# Designing a minibinder against Cmr5

The target was the bacterial CRISPR type III-B/RAMP module-associated protein Cmr5.

Target sequence: MTAIRDHQRAILAERHVRTVSERSTDAKAYGAICMKLPILVHQAGLAPALHHVAQLSKTAKREILDHLAEQLLKGGLLQDGTKDGLLRYSRDANATQVLAATREVQRCLQWYRAFAKTILQVEPGEDE

Starting binder sequence: SNYTEEELREIAYLEELIEIAKEFIEIAQEIINDNPDLADTFRKVKKTLKQKLKEFEKELEEVLSN

Co-folded model of the target and the binder:
């Protein structure tokens, strides 16, 4: 629906990934998690996938949580647009809300994955 | 077309990713048309999305050919 909102989400994702490219010492690690997270969400579910990322030792990998939180805030699914707000929502939301959030996360991640390849030059499986 | 529950979930997942990729290719073209300053970036993204679409379609065919 809303083609203008979809354009704004794509442009936001480009800005997020470009900022990582310009400021992060571990941009490749961020790009690698962008490649892995869609599969992890599909296999383990939204909450386990997000909490797994939250436990990773590299700060750059955890930045995707901040980016997804902002996307879901701007999409109206999330009231607290912080990483912690996203994590809490994934645990506490009802099944219908989790389904909607999971679908939105998967849509967003297709942009981040594409930008990880085009801006960060990361390929699937690059992060051991 | 007798698929396990796991295969049915994988089919649904890939079908959704394929539809999103097709939609996003169109969105990328619209952004290219409307935003000269982003056009080079989104041309590269469009190419990447087309490549991912082919990959998803191949994966789906493999599951369906089970």
């Amino acid at each position: 629906m809303t083609a203008i909102r979809d354009h704004q989400r794509a442009i936001l994702a480009e800005r997020h990934v470009r900022t990582v490219s310009e400021r992060s010492t571990d941009a490749k690690a961020y790009g690698a998690i962008c490649m892995k997270l869609p599969i992890l969400v599909h296999q383990a579910g939204l909450a386990p996938a997000l909490h797994h990322v939250a436990q990773l030792s590299k700060t750059a990998k955890r930045e995707i949580l901040d980016h997804l939180a902002e996307q879901l805030l701007k999409g109206g699914l999330l009231q607290d647009g912080t990483k912690d707000g996203l994590l809490r929502y994934s645990r506490d939301a009802n099944a219908t809300q989790v389904l909607a959030a999971t679908r939105e996360v998967q849509r967003c991640l297709q942009w981040y994955r594409a930008f990880a390849k085009t801006i960060l030059q990361v390929e699937p499986g690059e992060d051991e | 077309s007798n698929y396990t529950e796991e295969e049915l979930r994988e089919i649904a997942y890939l079908e959704e990713l394929i539809e999103i990729a097709k939609e996003f290719i169109e969105i990328a073209q619209e952004i290219i048309n409307d935003n000269p300053d982003l056009a080079d970036t989104f041309r590269k993204v469009k190419k990447t999305l087309k490549q991912k679409l082919k990959e998803f379609e191949k994966e789906l065919e493999e599951v369906l050919s089970n």

Every structure described here was computed, and every statement about binding is a prediction rather than a measurement.

## The two helices along target residues Q110 and W111

The first candidate, L17→D in binder helix 1, was predicted to impair binding. The leucine had packed against target Q110, with a backbone hydrogen bond to the same residue. Aspartate, perhaps too short to reach, found no lasting partner. Binder E10 and Y13 also let go of target H42, and the starting sequence remained the working design.

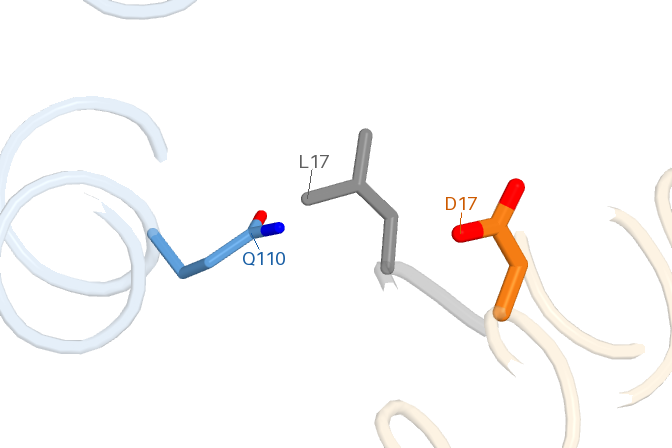
Binder L17→D beside target Q110, with the old side chain in gray, the new one in orange and target residues in blue. Only one of the repeated predictions is pictured each time, with dashes for its possible hydrogen bonds; some don't hold up in repeat predictions, and the text doesn't count them.

One turn along, I20→Y left predicted affinity about the same. Isoleucine had rested on target R107 and Q110, and the larger tyrosine reached Q106 as well. There was evidently room for a ring against these long polar side chains, but the extra contact brought no clear benefit, and the mutation was not kept.

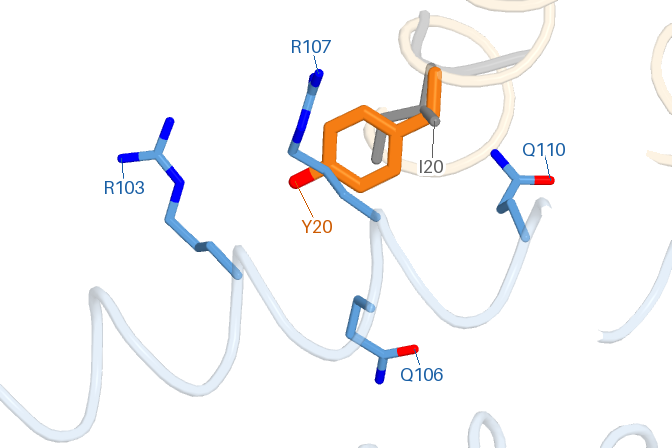
Binder I20→Y with target R103, Q106, R107 and Q110.

With V45→F/Q51→A in helix 2, predicted affinity fell sharply. The valine had sat against target W111, F115 and T118, while the glutamine had hydrogen-bonded to target K117. The candidate could not be placed reliably on the target and was dropped. Phenylalanine may have overfilled the valine's site, though the loss of the glutamine's bond could also have contributed.

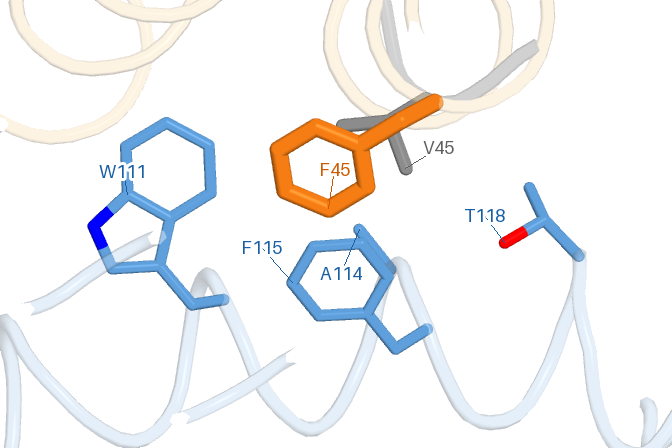
Binder V45→F, laid onto the earlier design's pose, with target W111, A114, F115 and T118.

L17→E/T41→S, with a mutation in each helix, was predicted to improve binding and became the working design. Glutamate only grazed target Q110, where leucine had packed. Threonine had lain against target E14 and F115 and hydrogen-bonded to R18. Serine gave up F115 but bonded to both E14 and R18, a charged pair well suited to a small hydroxyl group. Binder E26, I27 and E30 also picked up target T2.

Neither mutation could be credited alone. The H42 contacts were lost just as with L17→D, so that loss by itself probably did not explain the earlier result.

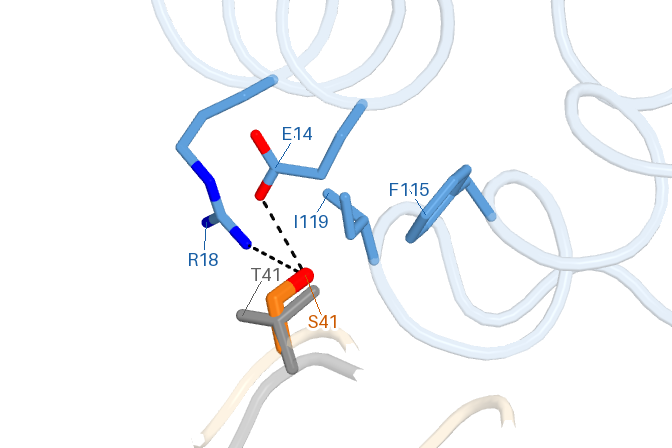
Binder T41→S with target E14, R18, F115 and I119.

## Around the target's N-terminal region and aromatic patch

Predicted affinity hardly moved with I31→V, late in helix 1. Valine packed against target H7 and I11 just as isoleucine had, suggesting that the extra methyl group added little. The working design kept I31.

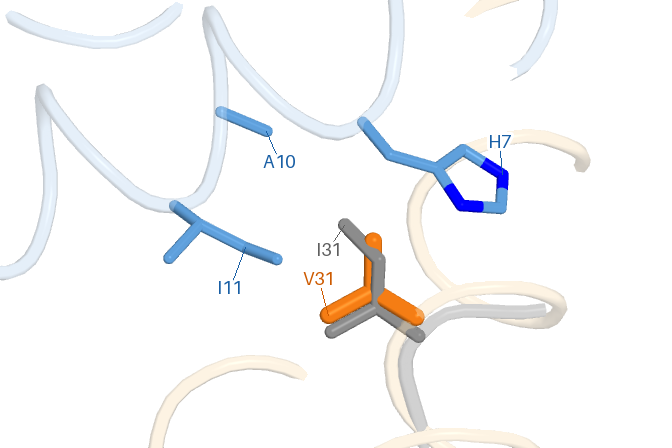
Binder I31→V with target H7, A10 and I11.

E26→Y/F42→D was predicted to impair binding severely. In helix 1, E26 had touched target T2 and hydrogen-bonded to the backbone of M1. In helix 2, F42 had spanned target A10, I11, E14, W111 and F115. No dependable binding mode emerged, and the pair was discarded. A carboxylate in that mostly hydrophobic site, close to the target's acidic E14, was the likelier cause, although the mutations came together.

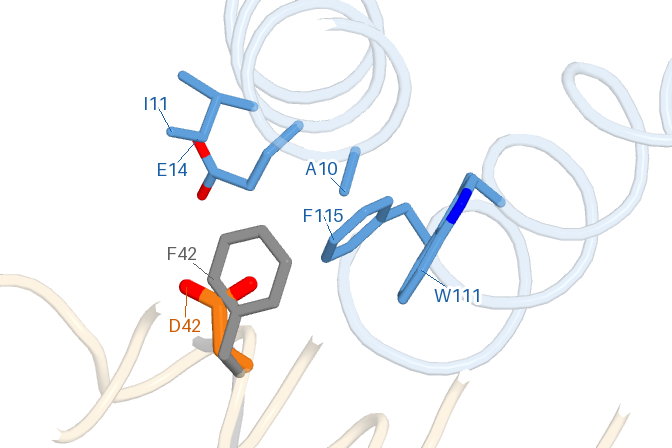
Binder F42→D, laid onto the earlier design's pose, with target A10, I11, E14, W111 and F115.

For F24→V/E26→Y, both in helix 1, predicted affinity was essentially unchanged. Phenylalanine had packed on target Q110 and W111, and valine retained only W111. Tyrosine lost the glutamate's hold on target M1 and T2, while binder E17 gained a salt bridge to target R113. The pair was not adopted, but its tolerance of Y26 pointed further toward D42 as the problem in the previous candidate.

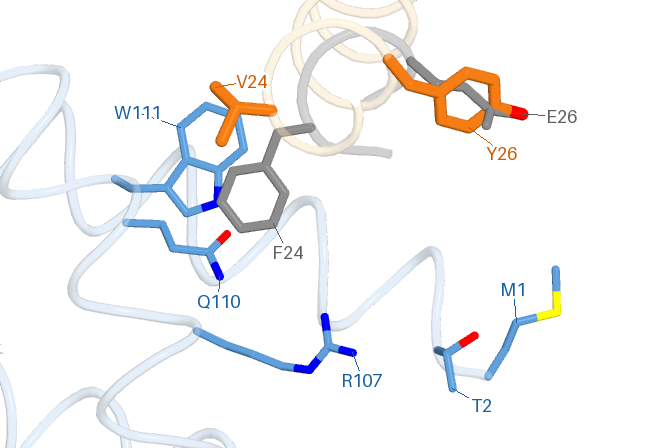
Binder F24→V/E26→Y with target M1, T2, R107, Q110 and W111.

I20→L/E26→L likewise made little difference to predicted binding and was set aside. Position 20 traded a faint contact with target Q110 for an equally faint one with R107. Leucine at 26 did not engage target M1 or T2, again suggesting that the glutamate's hold on the chain terminus was dispensable.

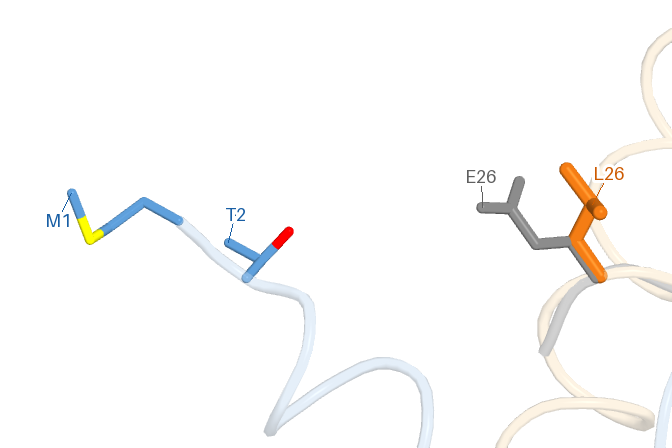
Binder E26→L with target M1 and T2.

Predicted affinity rose with F24→N, which was carried forward. Asparagine still lay against target W111 but no longer packed on Q110. Binder E17 now hydrogen-bonded to Q110 through both backbone and side chain, Y13 returned to target H42, and binder E23 was no longer close to the like-charged target D6.

Removing the ring may have let helix 1 settle better against this partly polar surface. Size alone seemed an incomplete explanation, since valine, tried alongside Y26, had brought no gain. The amide may have been better suited to the neighborhood of Q110.

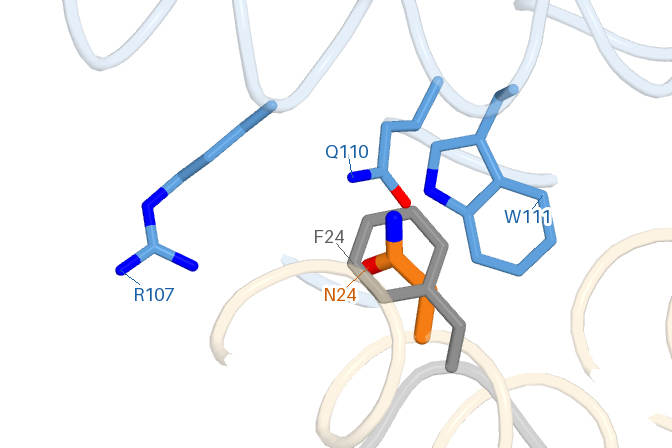
Binder F24→N with target R107, Q110 and W111.

## Near target H42, E14 and F115

R9→K, early in helix 1, had no appreciable effect on predicted affinity. Both side chains only brushed target H42, so the swap preserved the positive charge at a position that was scarcely engaged. Arginine stayed.

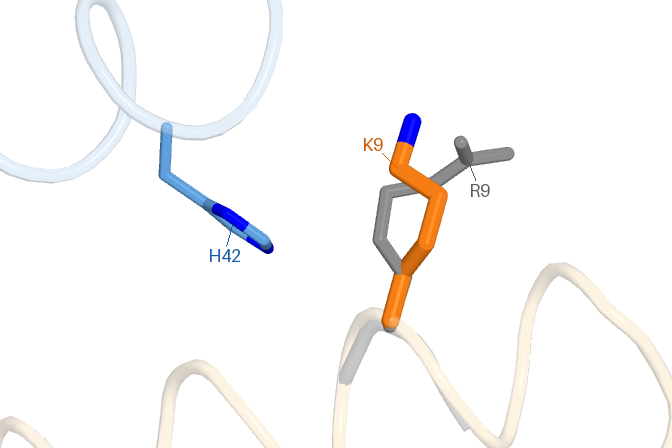
Binder R9→K beside target H42.

Predicted affinity was far lower with S41→Y in helix 2. Serine had hydrogen-bonded to target E14 and R18. Tyrosine instead packed against target F115, T118 and I119 and bonded to T118. Meanwhile binder L38 lost target I11, and binder F42 lost target A10 and E14. The ring apparently won its new contacts by displacing its neighbors and abandoning the charged pair, so serine was retained.

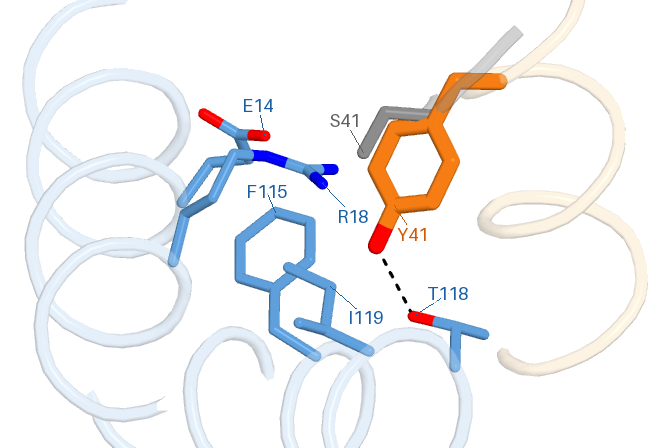
Binder S41→Y with target E14, R18, F115, T118 and I119.

D34→E/V45→R was predicted to impair binding greatly and was not kept. At the end of helix 1, either acid made only glancing contact with target H7. Valine had packed on target W111, A114 and F115, whereas arginine lost F115. Farther away, binder Y13 left target H42, and binder E17 lost its hydrogen bonds to target Q110. A long, charged side chain in the valine's hydrophobic site plausibly disturbed the whole fit, though it was not tested alone.

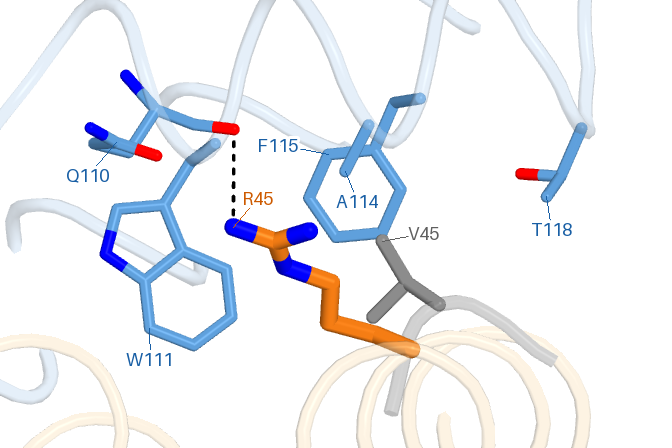
Binder V45→R with target Q110, W111, A114, F115 and T118.

With F42→N/V45→A in helix 2, predicted affinity stayed roughly level. Asparagine only skimmed target E14, W111 and F115, where phenylalanine had packed broadly, and alanine kept just F115 from the valine's contacts. Binder S41 also lost its bond to target R18.

New hydrogen bonds from binder N24 to target Q110 and the R107 backbone may have compensated. The pair was not adopted, but it suggested that this patch accepted smaller neutral residues more readily than charged ones or, at 45, bulky ones.

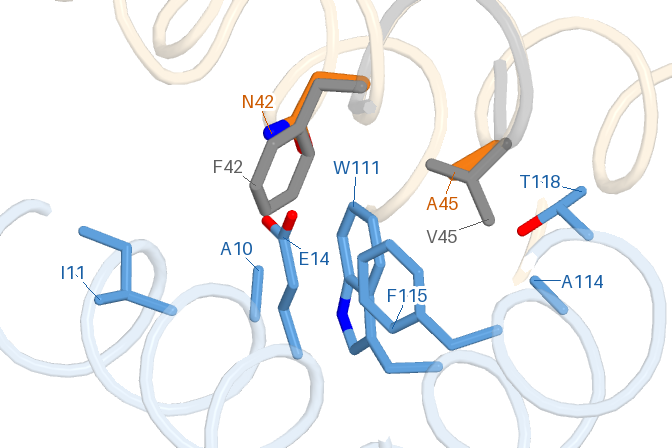
Binder F42→N/V45→A with target A10, I11, E14, W111, A114, F115 and T118.

## Beside target Q110 and R113

F56→I, farther along helix 2, left predicted binding much as it was. The phenylalanine had only just reached target Q110 and R113, and isoleucine made no consistent contact. The ring seemed to contribute little across the interface, but it remained in the working design.

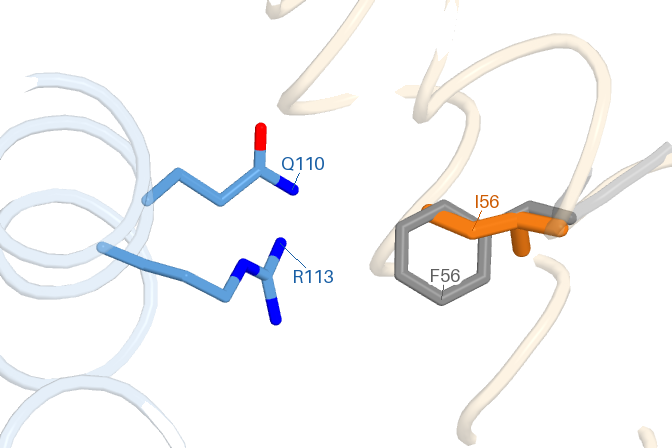
Binder F56→I with target Q110 and R113.

Predicted affinity fell with Y13→S/N24→T in helix 1, and the candidate was dropped. Serine did not maintain the tyrosine's packing on target H42. Threonine still touched target W111, as asparagine had, but binder E17 lost its hydrogen bonds to target Q110 and binder I20 left target Q106. Either the missing ring at 13 or the branched side chain at 24 could have shifted the helix.

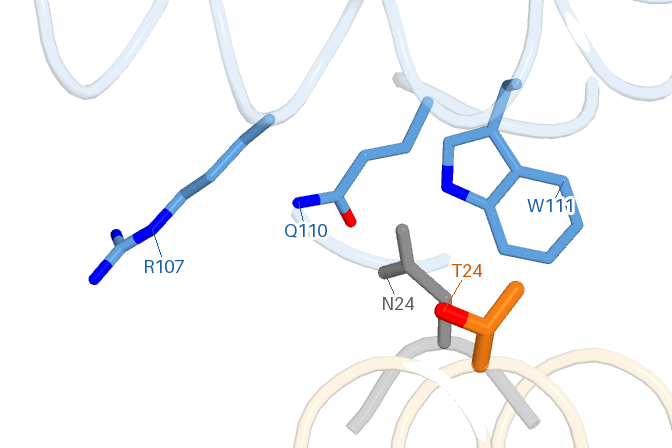
Binder N24→T with target R107, Q110 and W111.

A21→V, in the middle of helix 1, was neutral for predicted affinity. Both residues hydrogen-bonded to target Q110 through the backbone, an interaction that needs no particular side chain. Binder N24 gained a bond to Q110 while binder I20 lost target Q106, and alanine was retained.

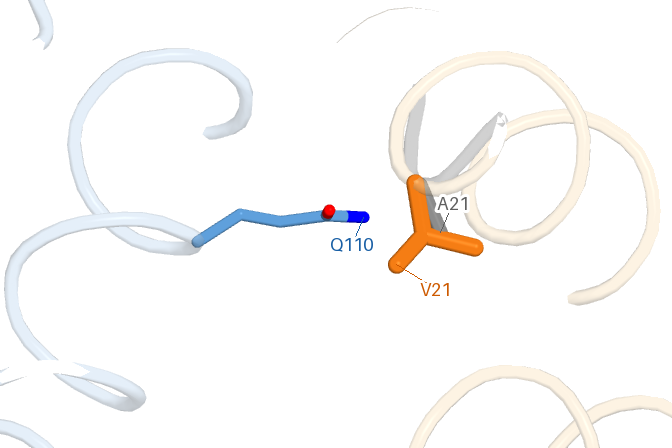
Binder A21→V beside target Q110.

## Toward target I11 and R107

There was little change in predicted affinity with L38→G, near the start of helix 2. Glycine removed the leucine's packing on target I11, and binder I31 lost that contact too. The contacts did not explain why this cost so little, and the mutation was not taken forward.

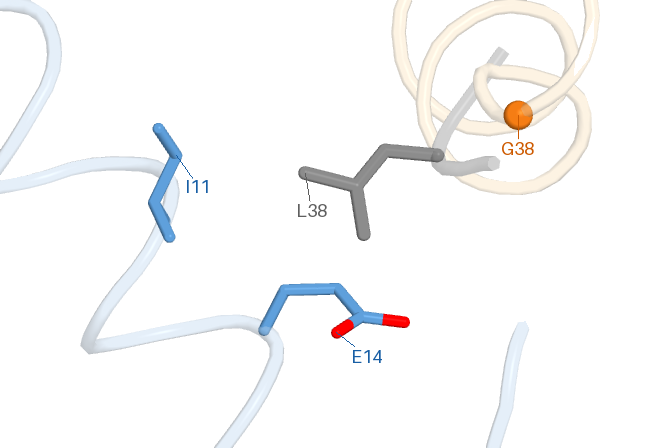
Binder L38→G with target I11 and E14.

E23→S in helix 1 also left predicted affinity about where it stood and was not kept. The glutamate's salt bridge to target R107 disappeared, serine found no replacement, and binder E30 gained packing on target H7. Ion pairs near solvent often yield little net energy, which may have been the case here.

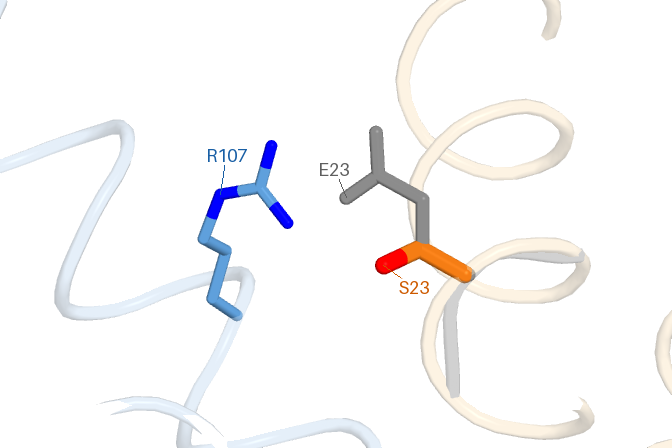
Binder E23→S beside target R107.

## What the Cmr5 surface favored

The best design carried L17→E/F24→N/T41→S. Its predicted affinity was far higher than that of the starting binder, and its interface was modelled with confidence.

Final binder sequence: SNYTEEELREIAYLEEEIEIAKENIEIAQEIINDNPDLADSFRKVKKTLKQKLKEFEKELEEVLSN

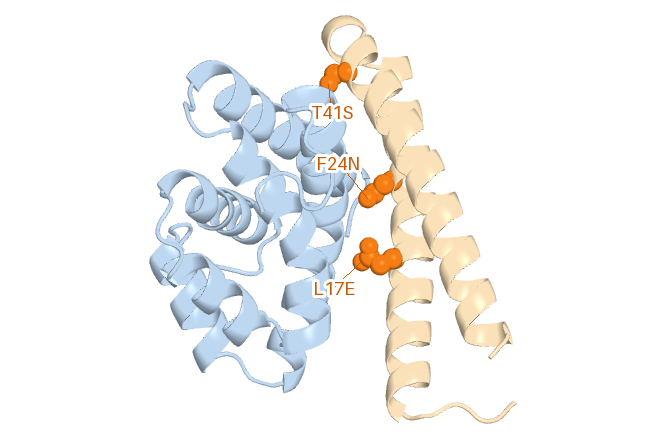
The final complex, with the target in pale blue, the binder in pale orange and the side chains that differ from the start as orange spheres.

Along helix 1, the predictions favored polar residues facing the target's Q110 region. Binder N24 lay against target W111, and asparagine there was the only mutation shown by itself to raise predicted affinity. Binder E17, which arrived together with S41, ultimately hydrogen-bonded to target Q110 and formed a salt bridge with R113, whereas the shorter aspartate had fared worse than leucine. Binder Y13 on target H42 appeared worth keeping, though it was never changed alone. Binder I20 and I27 supplied hydrophobic packing against target Q106, R107 and Q110, and against D6, H7 and W111, respectively.

Along helix 2, the predictions favored a small hydroxyl residue at 41 to meet target E14 and R18, and uncharged residues at 42 and 45 against the patch around target W111 and F115. Phenylalanine and valine filled those sites, although asparagine and alanine together did about as well. Individual contacts from binder positions 23, 26, 38 and 56 seemed to matter little.

The clearest thing to avoid was a large ring at binder position 41, even one that made new contacts. On the evidence of paired mutations, the predictions also argued against a negative charge at 42 and an aromatic or long, charged side chain at 45.